# Editing a nanobody against a GTP cyclohydrolase

An arginine near the end of a helix marks one edge of this site on a GTP cyclohydrolase from Actinomycetes. The helix also displays glutamates and a small nonpolar patch, and a strand runs alongside it. All structures here are models, and every effect on binding is predicted from them rather than measured.

Target sequence: MFLLLLHYDDGVLGELDALIPEHYAYVDRHMEAGTFLLTARRDPRVGGVILADGTDRARIEEITAEDPFLRTGRVRYEIIAIEPTRSALAGITV

Starting nanobody: QVQLVETGGGLVQPGGSLRLSCAASGFTGPIPLSGWARQVPGKGLEWVSYIFSNGDIYYQDSVKGRFTISRDNAKSTVYLQMNSLKPEDTAVYYCATASFDDERNILELSWGQGTQVTVSS

Structure prediction before any mutation:
């Protein structure tokens, strides 16, 4: 399982807002496929969070590279491997 | 550091063909997700096509059936065969690849310098 942290450069929010429909379409494809389990905005809005299922790090890296936000050159993903220990959410294997 | 060099752009008549090449340096194995985006005048940068390391391929709807992406891992090169070109395909075409920094644990895109494709009578 992977925690995906999006990091935004300063001043990119206007450009990201124009890409939101395409970004949500991307997120929805991977939620329907069962790869993305949760997405959230960070508060303050300096990035986002995606919880991704799977064990293949190289595959997760390539899936994150599809994100329309990366085309701005002002967004980056941090990819953190995690092992769930407890969950109140359905669909997470502990 | 990964470096990407595009070649094969130019001026072509409607209905013509071009083949773009993207030579990548700095890879020692299979090329990670790599492909082509284009900057259309008056529009933002958009994905055209990309290929995963496992061979899975994406095409945007407007190019399906006309464009073919391919990869030669031995040459670290990604190709875009563009057939039945239309004036709407006029853009700067950029090669891109997934780039992972193990020290920072960060994924981003690496970009080439771009090659101009002009489809005009």
């Amino acid at each position: 399982m992977f925690l995906l942290l999006l990091h935004y450069d300063d001043g990119v929010l206007g450009e990201l807002d124009a890409l939101i429909p395409e970004h949500y379409a991307y997120v929805d494809r991977h939620m329907e496929a069962g790869t993305f389990l949760l997405t959230a905005r960070r508060d303050p809005r300096v990035g986002g969070v995606i919880l991704a299922d799977g064990t293949d790090r190289a595959r997760i890296e390539e899936i994150t590279a599809e994100d329309p936000f990366l085309r701005t050159g002002r967004v980056r993903y941090e990819i953190i491997a995690i092992e769930p220990t407890r969950s109140a959410l359905a669909g997470i294997t502990v | 550091q990964v470096q990407l060099v595009e070649t094969g752009g130019g001026l072509v008549q409607p209905g013509g063909s071009l083949r773009l090449s993207c030579a990548a340096s700095g890879f020692t194995g299979p090329i990670p997700l790599s492909g082509w985006a284009r900057q259309v005048p008056g529009k933002g940068l958009e994905w055209v096509s990309y290929i995963f390391s496992n061979g899975d391929i994406y095409y945007q709807d407007s190019v399906k059936g006309r464009f073919t992406i391919s990869r030669d891992n031995a040459k670290s090169t990604v190709y875009l065969q563009m057939n039945s070109l239309k004036p709407e395909d006029t853009a700067v075409y950029y090669c891109a690849t997934a780039s992972f920094d193990d020290e920072r644990n960060i994924l981003e895109l690496s970009w080439g310098q771009g090659t101009q494709v002009t489809v005009s009578s």

Numbering is sequential along each chain, not by an antibody scheme. Below, residues numbered 57 to 79 belong to the target, and all others to the binder.

At the start, CDR1 and CDR2 meet the target helix around E62 and E66, the framework rests against R71, and CDR3 pairs its backbone with strand residues Y77 and I79. Each variant is made from, and compared with, the best so far, called the working design.

## L109->A

What happens when CDR3's L109, which rests on target L70, shrinks to alanine?

The variant comes out far behind in the prediction, with no reliable pose. A methyl group probably covers too little of the target's surface.

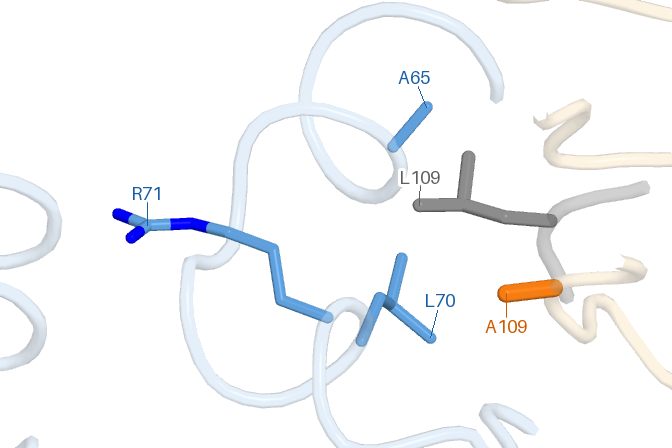
L109->A beside target A65, L70 and R71, with the old side chain gray, the new one orange and target residues blue. These views use one predicted model apiece and draw its polar contacts as dashes; the discussion ignores those that don't recur across predictions.

## R104->Y

How does tyrosine do in place of CDR3's R104, which has no lasting target contact?

The predicted effect is strongly negative, and the model cannot place the binder with confidence. Contacts do not explain this, though arginine may support the loop's shape.

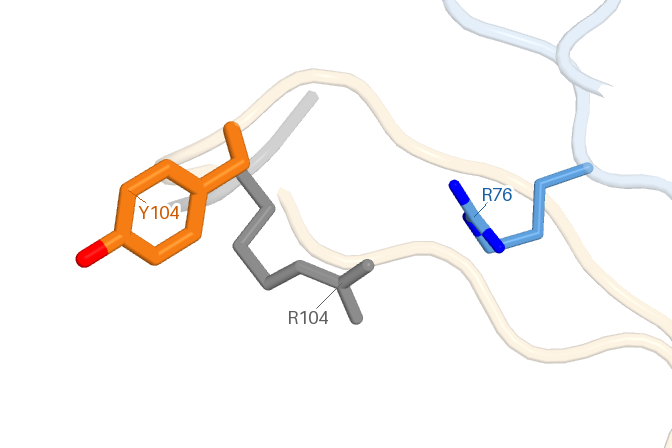
R104->Y near target R76.

## L33->K and L109->W

What if CDR1's L33, which touches target E62 and hydrogen-bonds to it through the backbone, becomes lysine, while L109, on L70, becomes tryptophan?

This variant is much less likely to bind, by the model, and has no dependable pose. Either a partly buried charge or an oversized ring could be responsible.

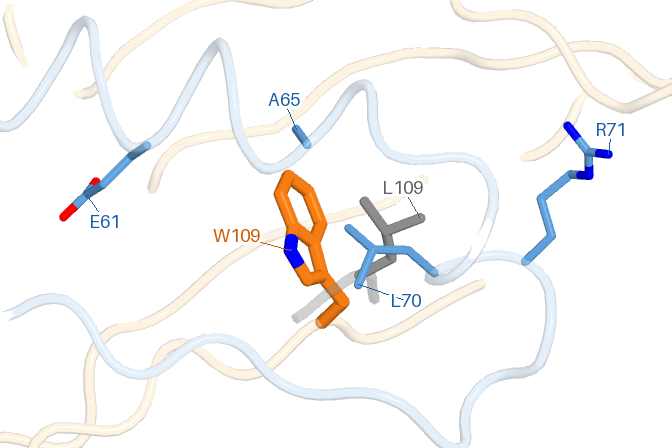
L109->W with target E61, A65, L70 and R71.

## L107->V

CDR3's L107 lies against target E61, T64, A65 and I79, and pairs its backbone with Y77. What does valine do here?

It is predicted to bind better and becomes the working design. V107 keeps all but the T64 contact, while binder E108 stops packing against R76. Valine's preference for extended backbones may suit the strand pairing in this setting.

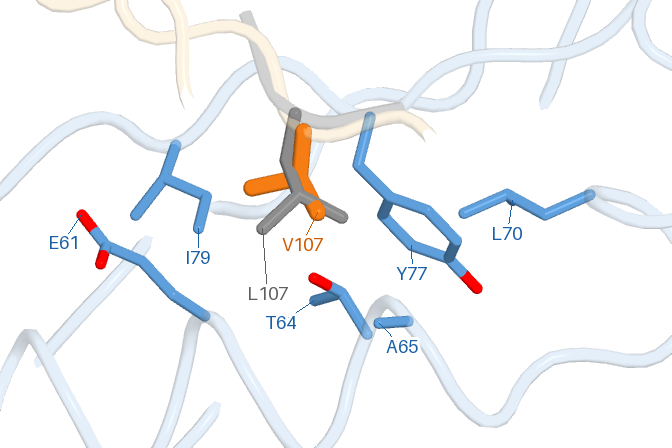
L107->V among target E61, T64, A65, L70, Y77 and I79.

## P32->Y and N105->S

CDR1's P32 only grazes target E62, while CDR3's N105 hydrogen-bonds to R57 and pairs with the I79 backbone. What follows from tyrosine and serine?

The prediction is about level, so neither is kept. Y32 hydrogen-bonds to E61 and lies against E61 and E62, and binder W47 and Y50 gain hydrogen bonds to R71. Losses may offset this: S105 keeps only the backbone pairing, L33 leaves E62, and L45 loses its bond to R71.

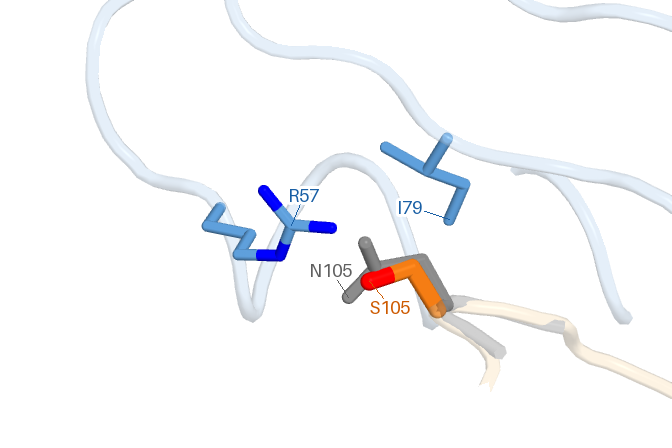
N105->S with target R57 and I79.

## P32->Y, L33->M, A98->I and N105->S

What if those two edits are joined by changes to L33, which sits on target E62, and CDR3's A98, which just brushes A65?

The combination is computed to be favorable, and all four edits enter the working design. Y32 covers E61, E62 and A65, M33 meets R71, and I98 reaches A65 and L70. Binder Y50 trades its hydrogen bond to E66 for one to R71. Only M33 and I98 distinguish this from the previous variant, so one or both probably supply useful nonpolar packing.

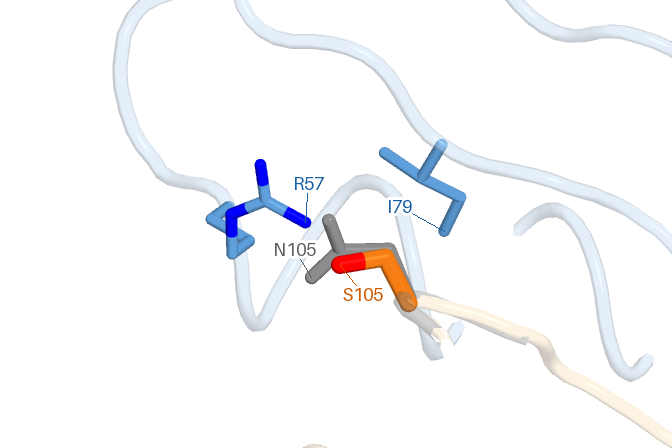
N105->S next to target R57 and I79.

## P30->K, F52->Y, I98->T and S105->E

P30 skims target E61, CDR2's F52 rests on E66, I98 covers A65 and L70, and S105 pairs with I79. How do more polar replacements fare?

They come out behind in the prediction. E105 forms a salt bridge with R57, but K30 finds no steady partner, Y52 makes only glancing contacts, and T98 loses L70. Binder M33 and L109 also leave R71. The lost packing may outweigh the new charge pair.

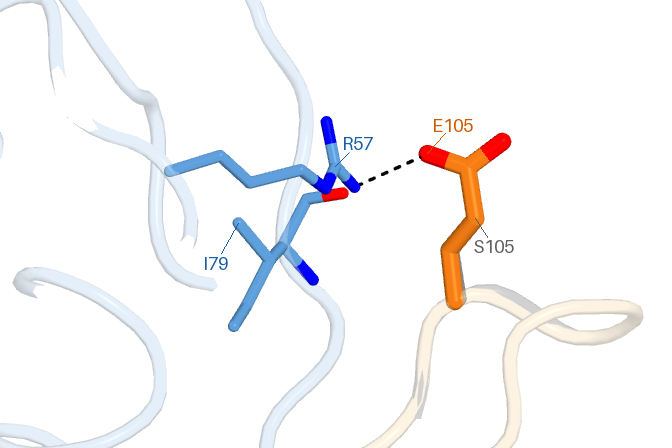
S105->E with target R57 and I79.

## E103->S

Does serine in place of CDR3's E103, which makes no steady target contact, change anything?

The predicted effect is essentially neutral, and E103 stays. Serine finds no partner either, suggesting this side chain lies outside the interface.

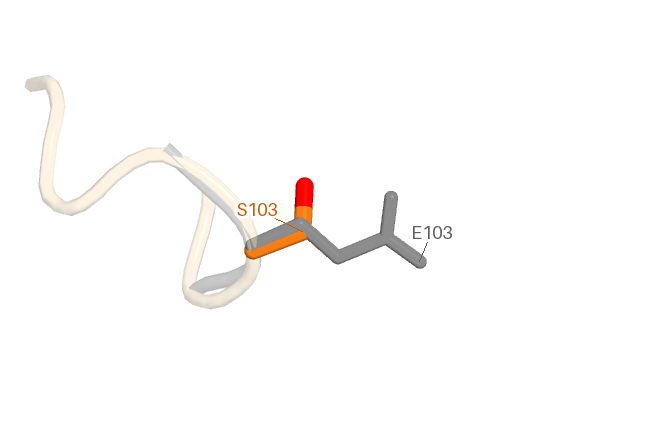
E103->S, with no target residue close enough to draw.

## I98->A, F100->L, S105->G and V107->L

I98 touches target A65 and L70, F100 touches E61, S105 pairs with I79, and V107 sits on E61 and A65. What comes of editing all four?

The variant draws roughly even in the prediction and is set aside. L100 still meets E61, and G105 preserves the backbone pairing. A98 nearly loses L70, but L107 and L109 now reach it, perhaps compensating.

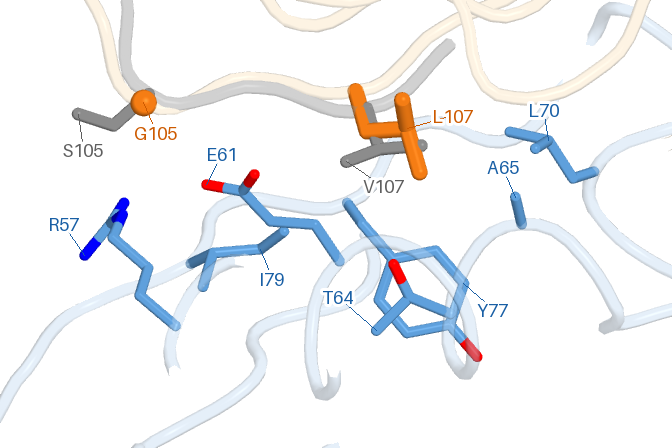
V107->L and S105->G with target R57, E61, T64, A65, L70, Y77 and I79.

## Y32->R

Y32 hydrogen-bonds to target E61 and also covers E62 and A65. How does arginine compare?

It is predicted to bind about as well, so tyrosine remains. R32 forms salt bridges with both glutamates but gives up A65, and binder V107 slips off E61 and A65. Exposed salt bridges compete with water and may only repay the lost packing.

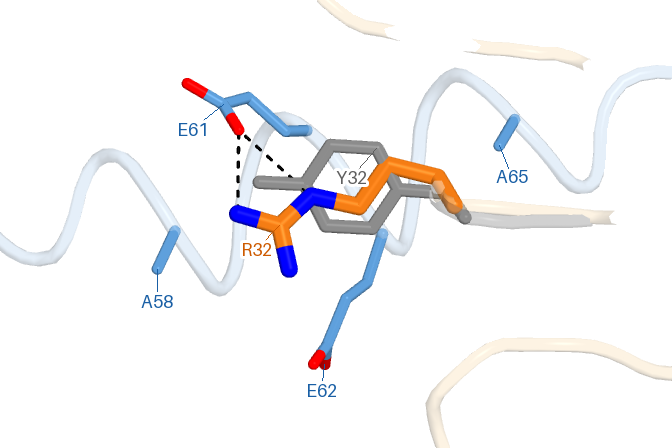
Y32->R with target A58, E61, E62 and A65.

## Y50->W, I98->L, F100->H and V107->S

Y50 hydrogen-bonds to target R71, while I98, F100 and V107 together cover E61, A65 and L70. What happens when all four change?

The variant is computed to be highly unfavorable and yields no trustworthy pose. Removing the tyrosine hydroxyl or adding polarity against the helix could each contribute.

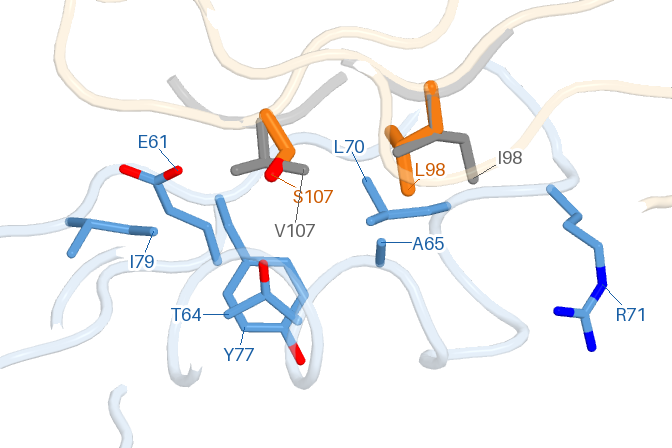
V107->S and I98->L laid onto the earlier design's pose, with target E61, T64, A65, L70, R71, Y77 and I79.

## S105->T

S105 pairs its backbone with target I79. What does one extra methyl group do?

Threonine falls far behind in the prediction, without a convincing pose. Asparagine, glycine and glutamate all keep the pairing, so the likely trouble is branching next to the backbone, which may crowd the strand or distort the loop.

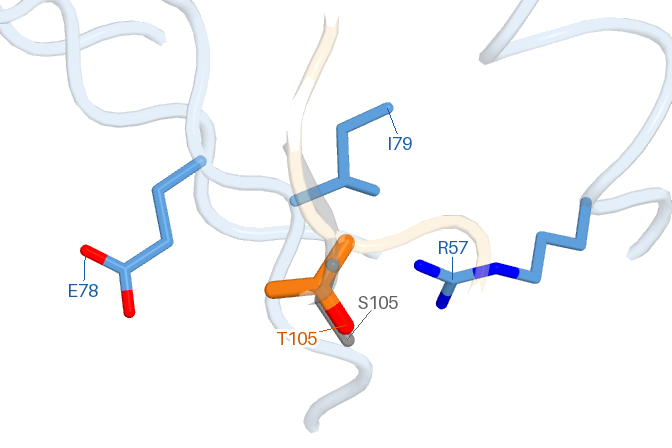
S105->T with target R57, E78 and I79.

## S105->I and E108->D

What if S105, paired with target I79, becomes isoleucine, and E108, now salt-bridged to R76, shortens to aspartate?

Predicted binding is much worse, and no pose is secure. Isoleucine branches as threonine does, which may be explanation enough. Aspartate's own effect cannot be separated.

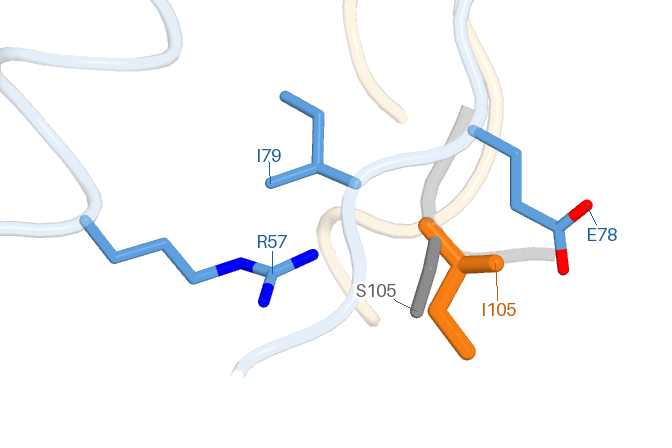
S105->I with target R57, E78 and I79.

## N54->S and F100->L

CDR2's N54 hardly reaches target E62, and F100 leans on E61. What do smaller side chains bring?

The pair comes out ahead in the prediction and joins the working design. S54 has no steady contact, L100 stays on E61, and binder S53 loses its hydrogen bond to E62. These contacts do not account for the gain, and neither edit can take sole credit.

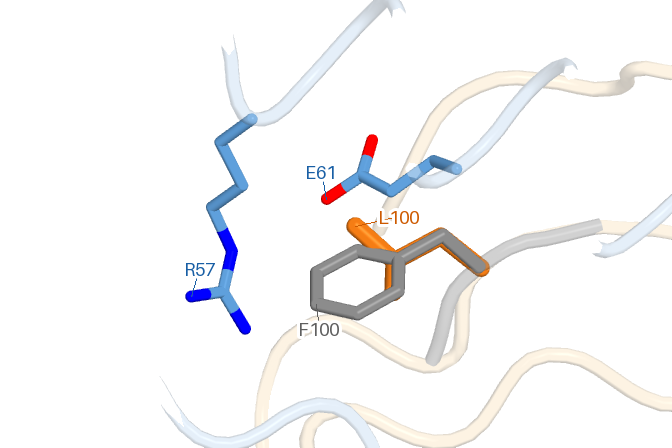
F100->L with target R57 and E61.

## V107->L

V107 touches target E61 and A65 and pairs with Y77. How does leucine fare in this background?

The prediction hardly moves, and valine stays. L107 keeps the pairing and A65, exchanging E61 for T64 and L70. Valine's earlier advantage seems to depend on the surrounding residues.

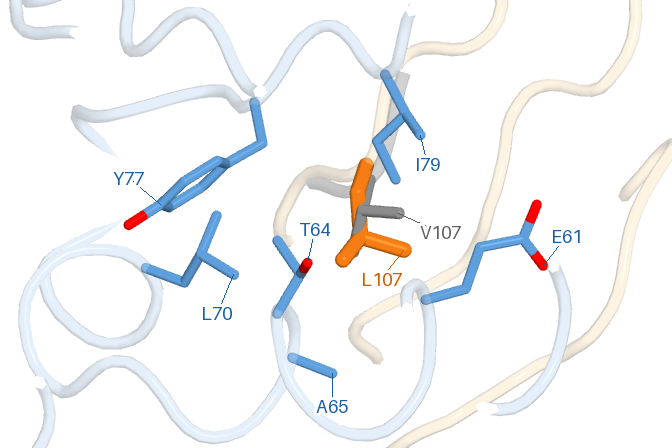
V107->L with target E61, T64, A65, L70, Y77 and I79.

## L100->F and E108->L

What if L100, on target E61, reverts to phenylalanine, while leucine replaces E108, the salt-bridge partner of R76?

The predicted effect is negative. F100 still meets E61, but L108 only grazes L70 and R76. Binder I106 also leaves R76, and S105 loses a hydrogen bond it had to R57. The missing salt bridge is a plausible cause, though either edit may contribute.

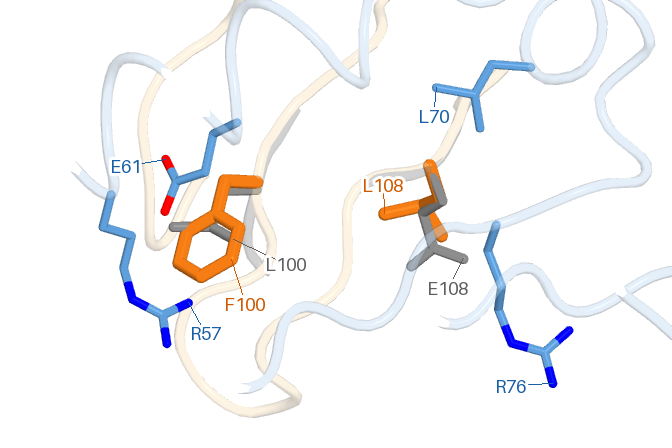
L100->F and E108->L with target R57, E61, L70 and R76.

## E108->V

What happens when only E108, with its salt bridge to target R76, changes to valine?

This variant is less likely to bind, by the model. V108 rests against R76 but cannot match its charge, which suggests the charge pair itself matters.

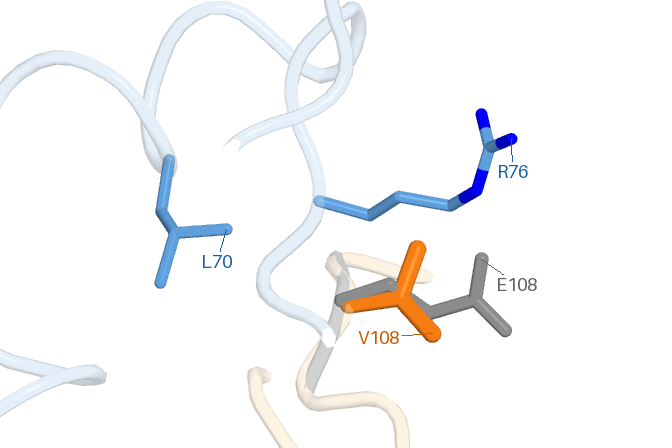
E108->V with target L70 and R76.

## S53->Y, I98->Y, S105->W and L109->M

S53 brushes target E62, I98 covers A65 and L70, S105 bonds to R57 and I79, and L109 now lies on R71 and G73. How do three aromatics and a methionine fare?

They are computed to be very unfavorable, leaving the pose unresolved. The rings may overfill the interface, but no single edit can be blamed.

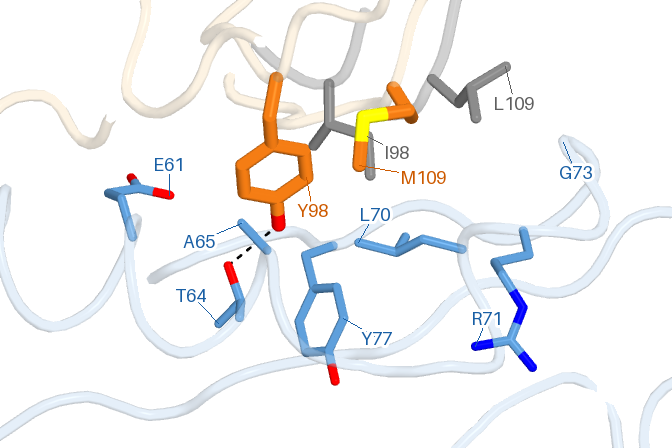
I98->Y and L109->M with target E61, T64, A65, L70, R71, G73 and Y77.

## V107->L and L109->E

V107 sits on target E61 and A65, and L109 on R71 and G73. What do leucine and glutamate do in their places?

The variant is predicted to bind worse and is dropped. L107 touches T64 and A65, while E109 keeps the old contacts and hydrogen-bonds to the G73 backbone. Since V107->L alone is neutral, glutamate is the likelier cause, perhaps because it sheds water without gaining a salt bridge.

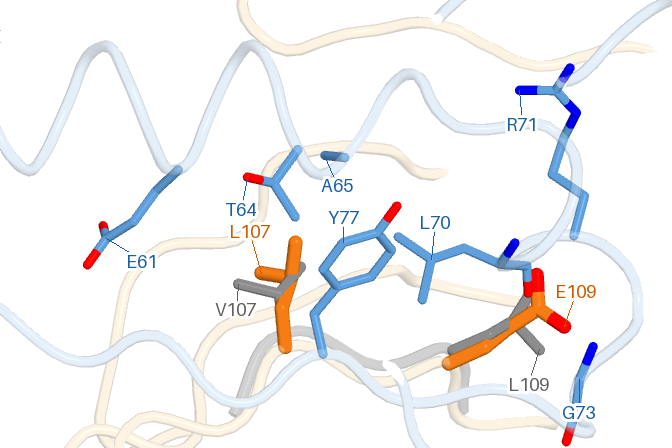
V107->L and L109->E with target E61, T64, A65, L70, R71, G73 and Y77.

## What this target wants from a binder

The best design overall carries P32->Y, L33->M, N54->S, A98->I, F100->L, N105->S and L107->V. It is predicted to bind far better than the start, with a confidently modeled interface.

Final nanobody: QVQLVETGGGLVQPGGSLRLSCAASGFTGPIYMSGWARQVPGKGLEWVSYIFSSGDIYYQDSVKGRFTISRDNAKSTVYLQMNSLKPEDTAVYYCATISLDDERSIVELSWGQGTQVTVSS

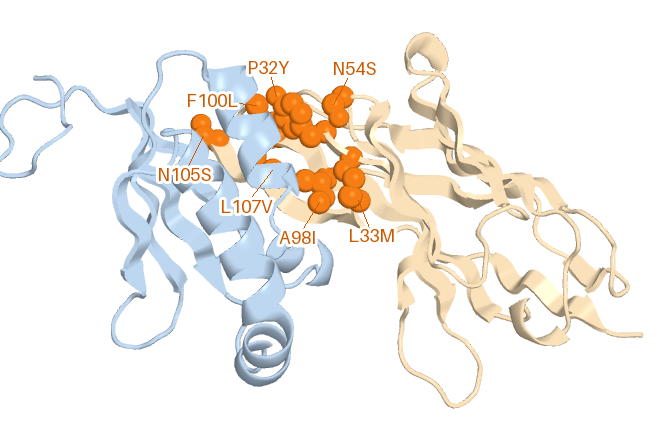
The final complex, with the target pale blue, the binder pale orange and side chains that differ from the start as orange spheres.

Along the target strand, the predictions favor backbone pairing from binder positions 105 and 107 to I79 and Y77. Serine suits 105, valine or leucine suits 107, and glutamate at 108 matches the charge of R76. Between them, I106 rests on R76 and E78.

On the helix, they favor medium-sized nonpolar side chains: I98 over A65 and L70, L100 against E61, and M33 and L109 against R71, though the first three enter only alongside other edits. Tyrosine or arginine at 32 covers E61 and E62. Binder W47 and Y50 hold R71 with aromatic packing and hydrogen bonds, and F52 lies on E66.

The predictions argue against branching next to the backbone at 105, nonpolar residues at 108, alanine or probably glutamate at 109, and tyrosine at 104 despite its lack of steady contact. Adding several bulky rings at once also fares poorly in the model, and extra salt bridges bring no predicted gain where packing is lost.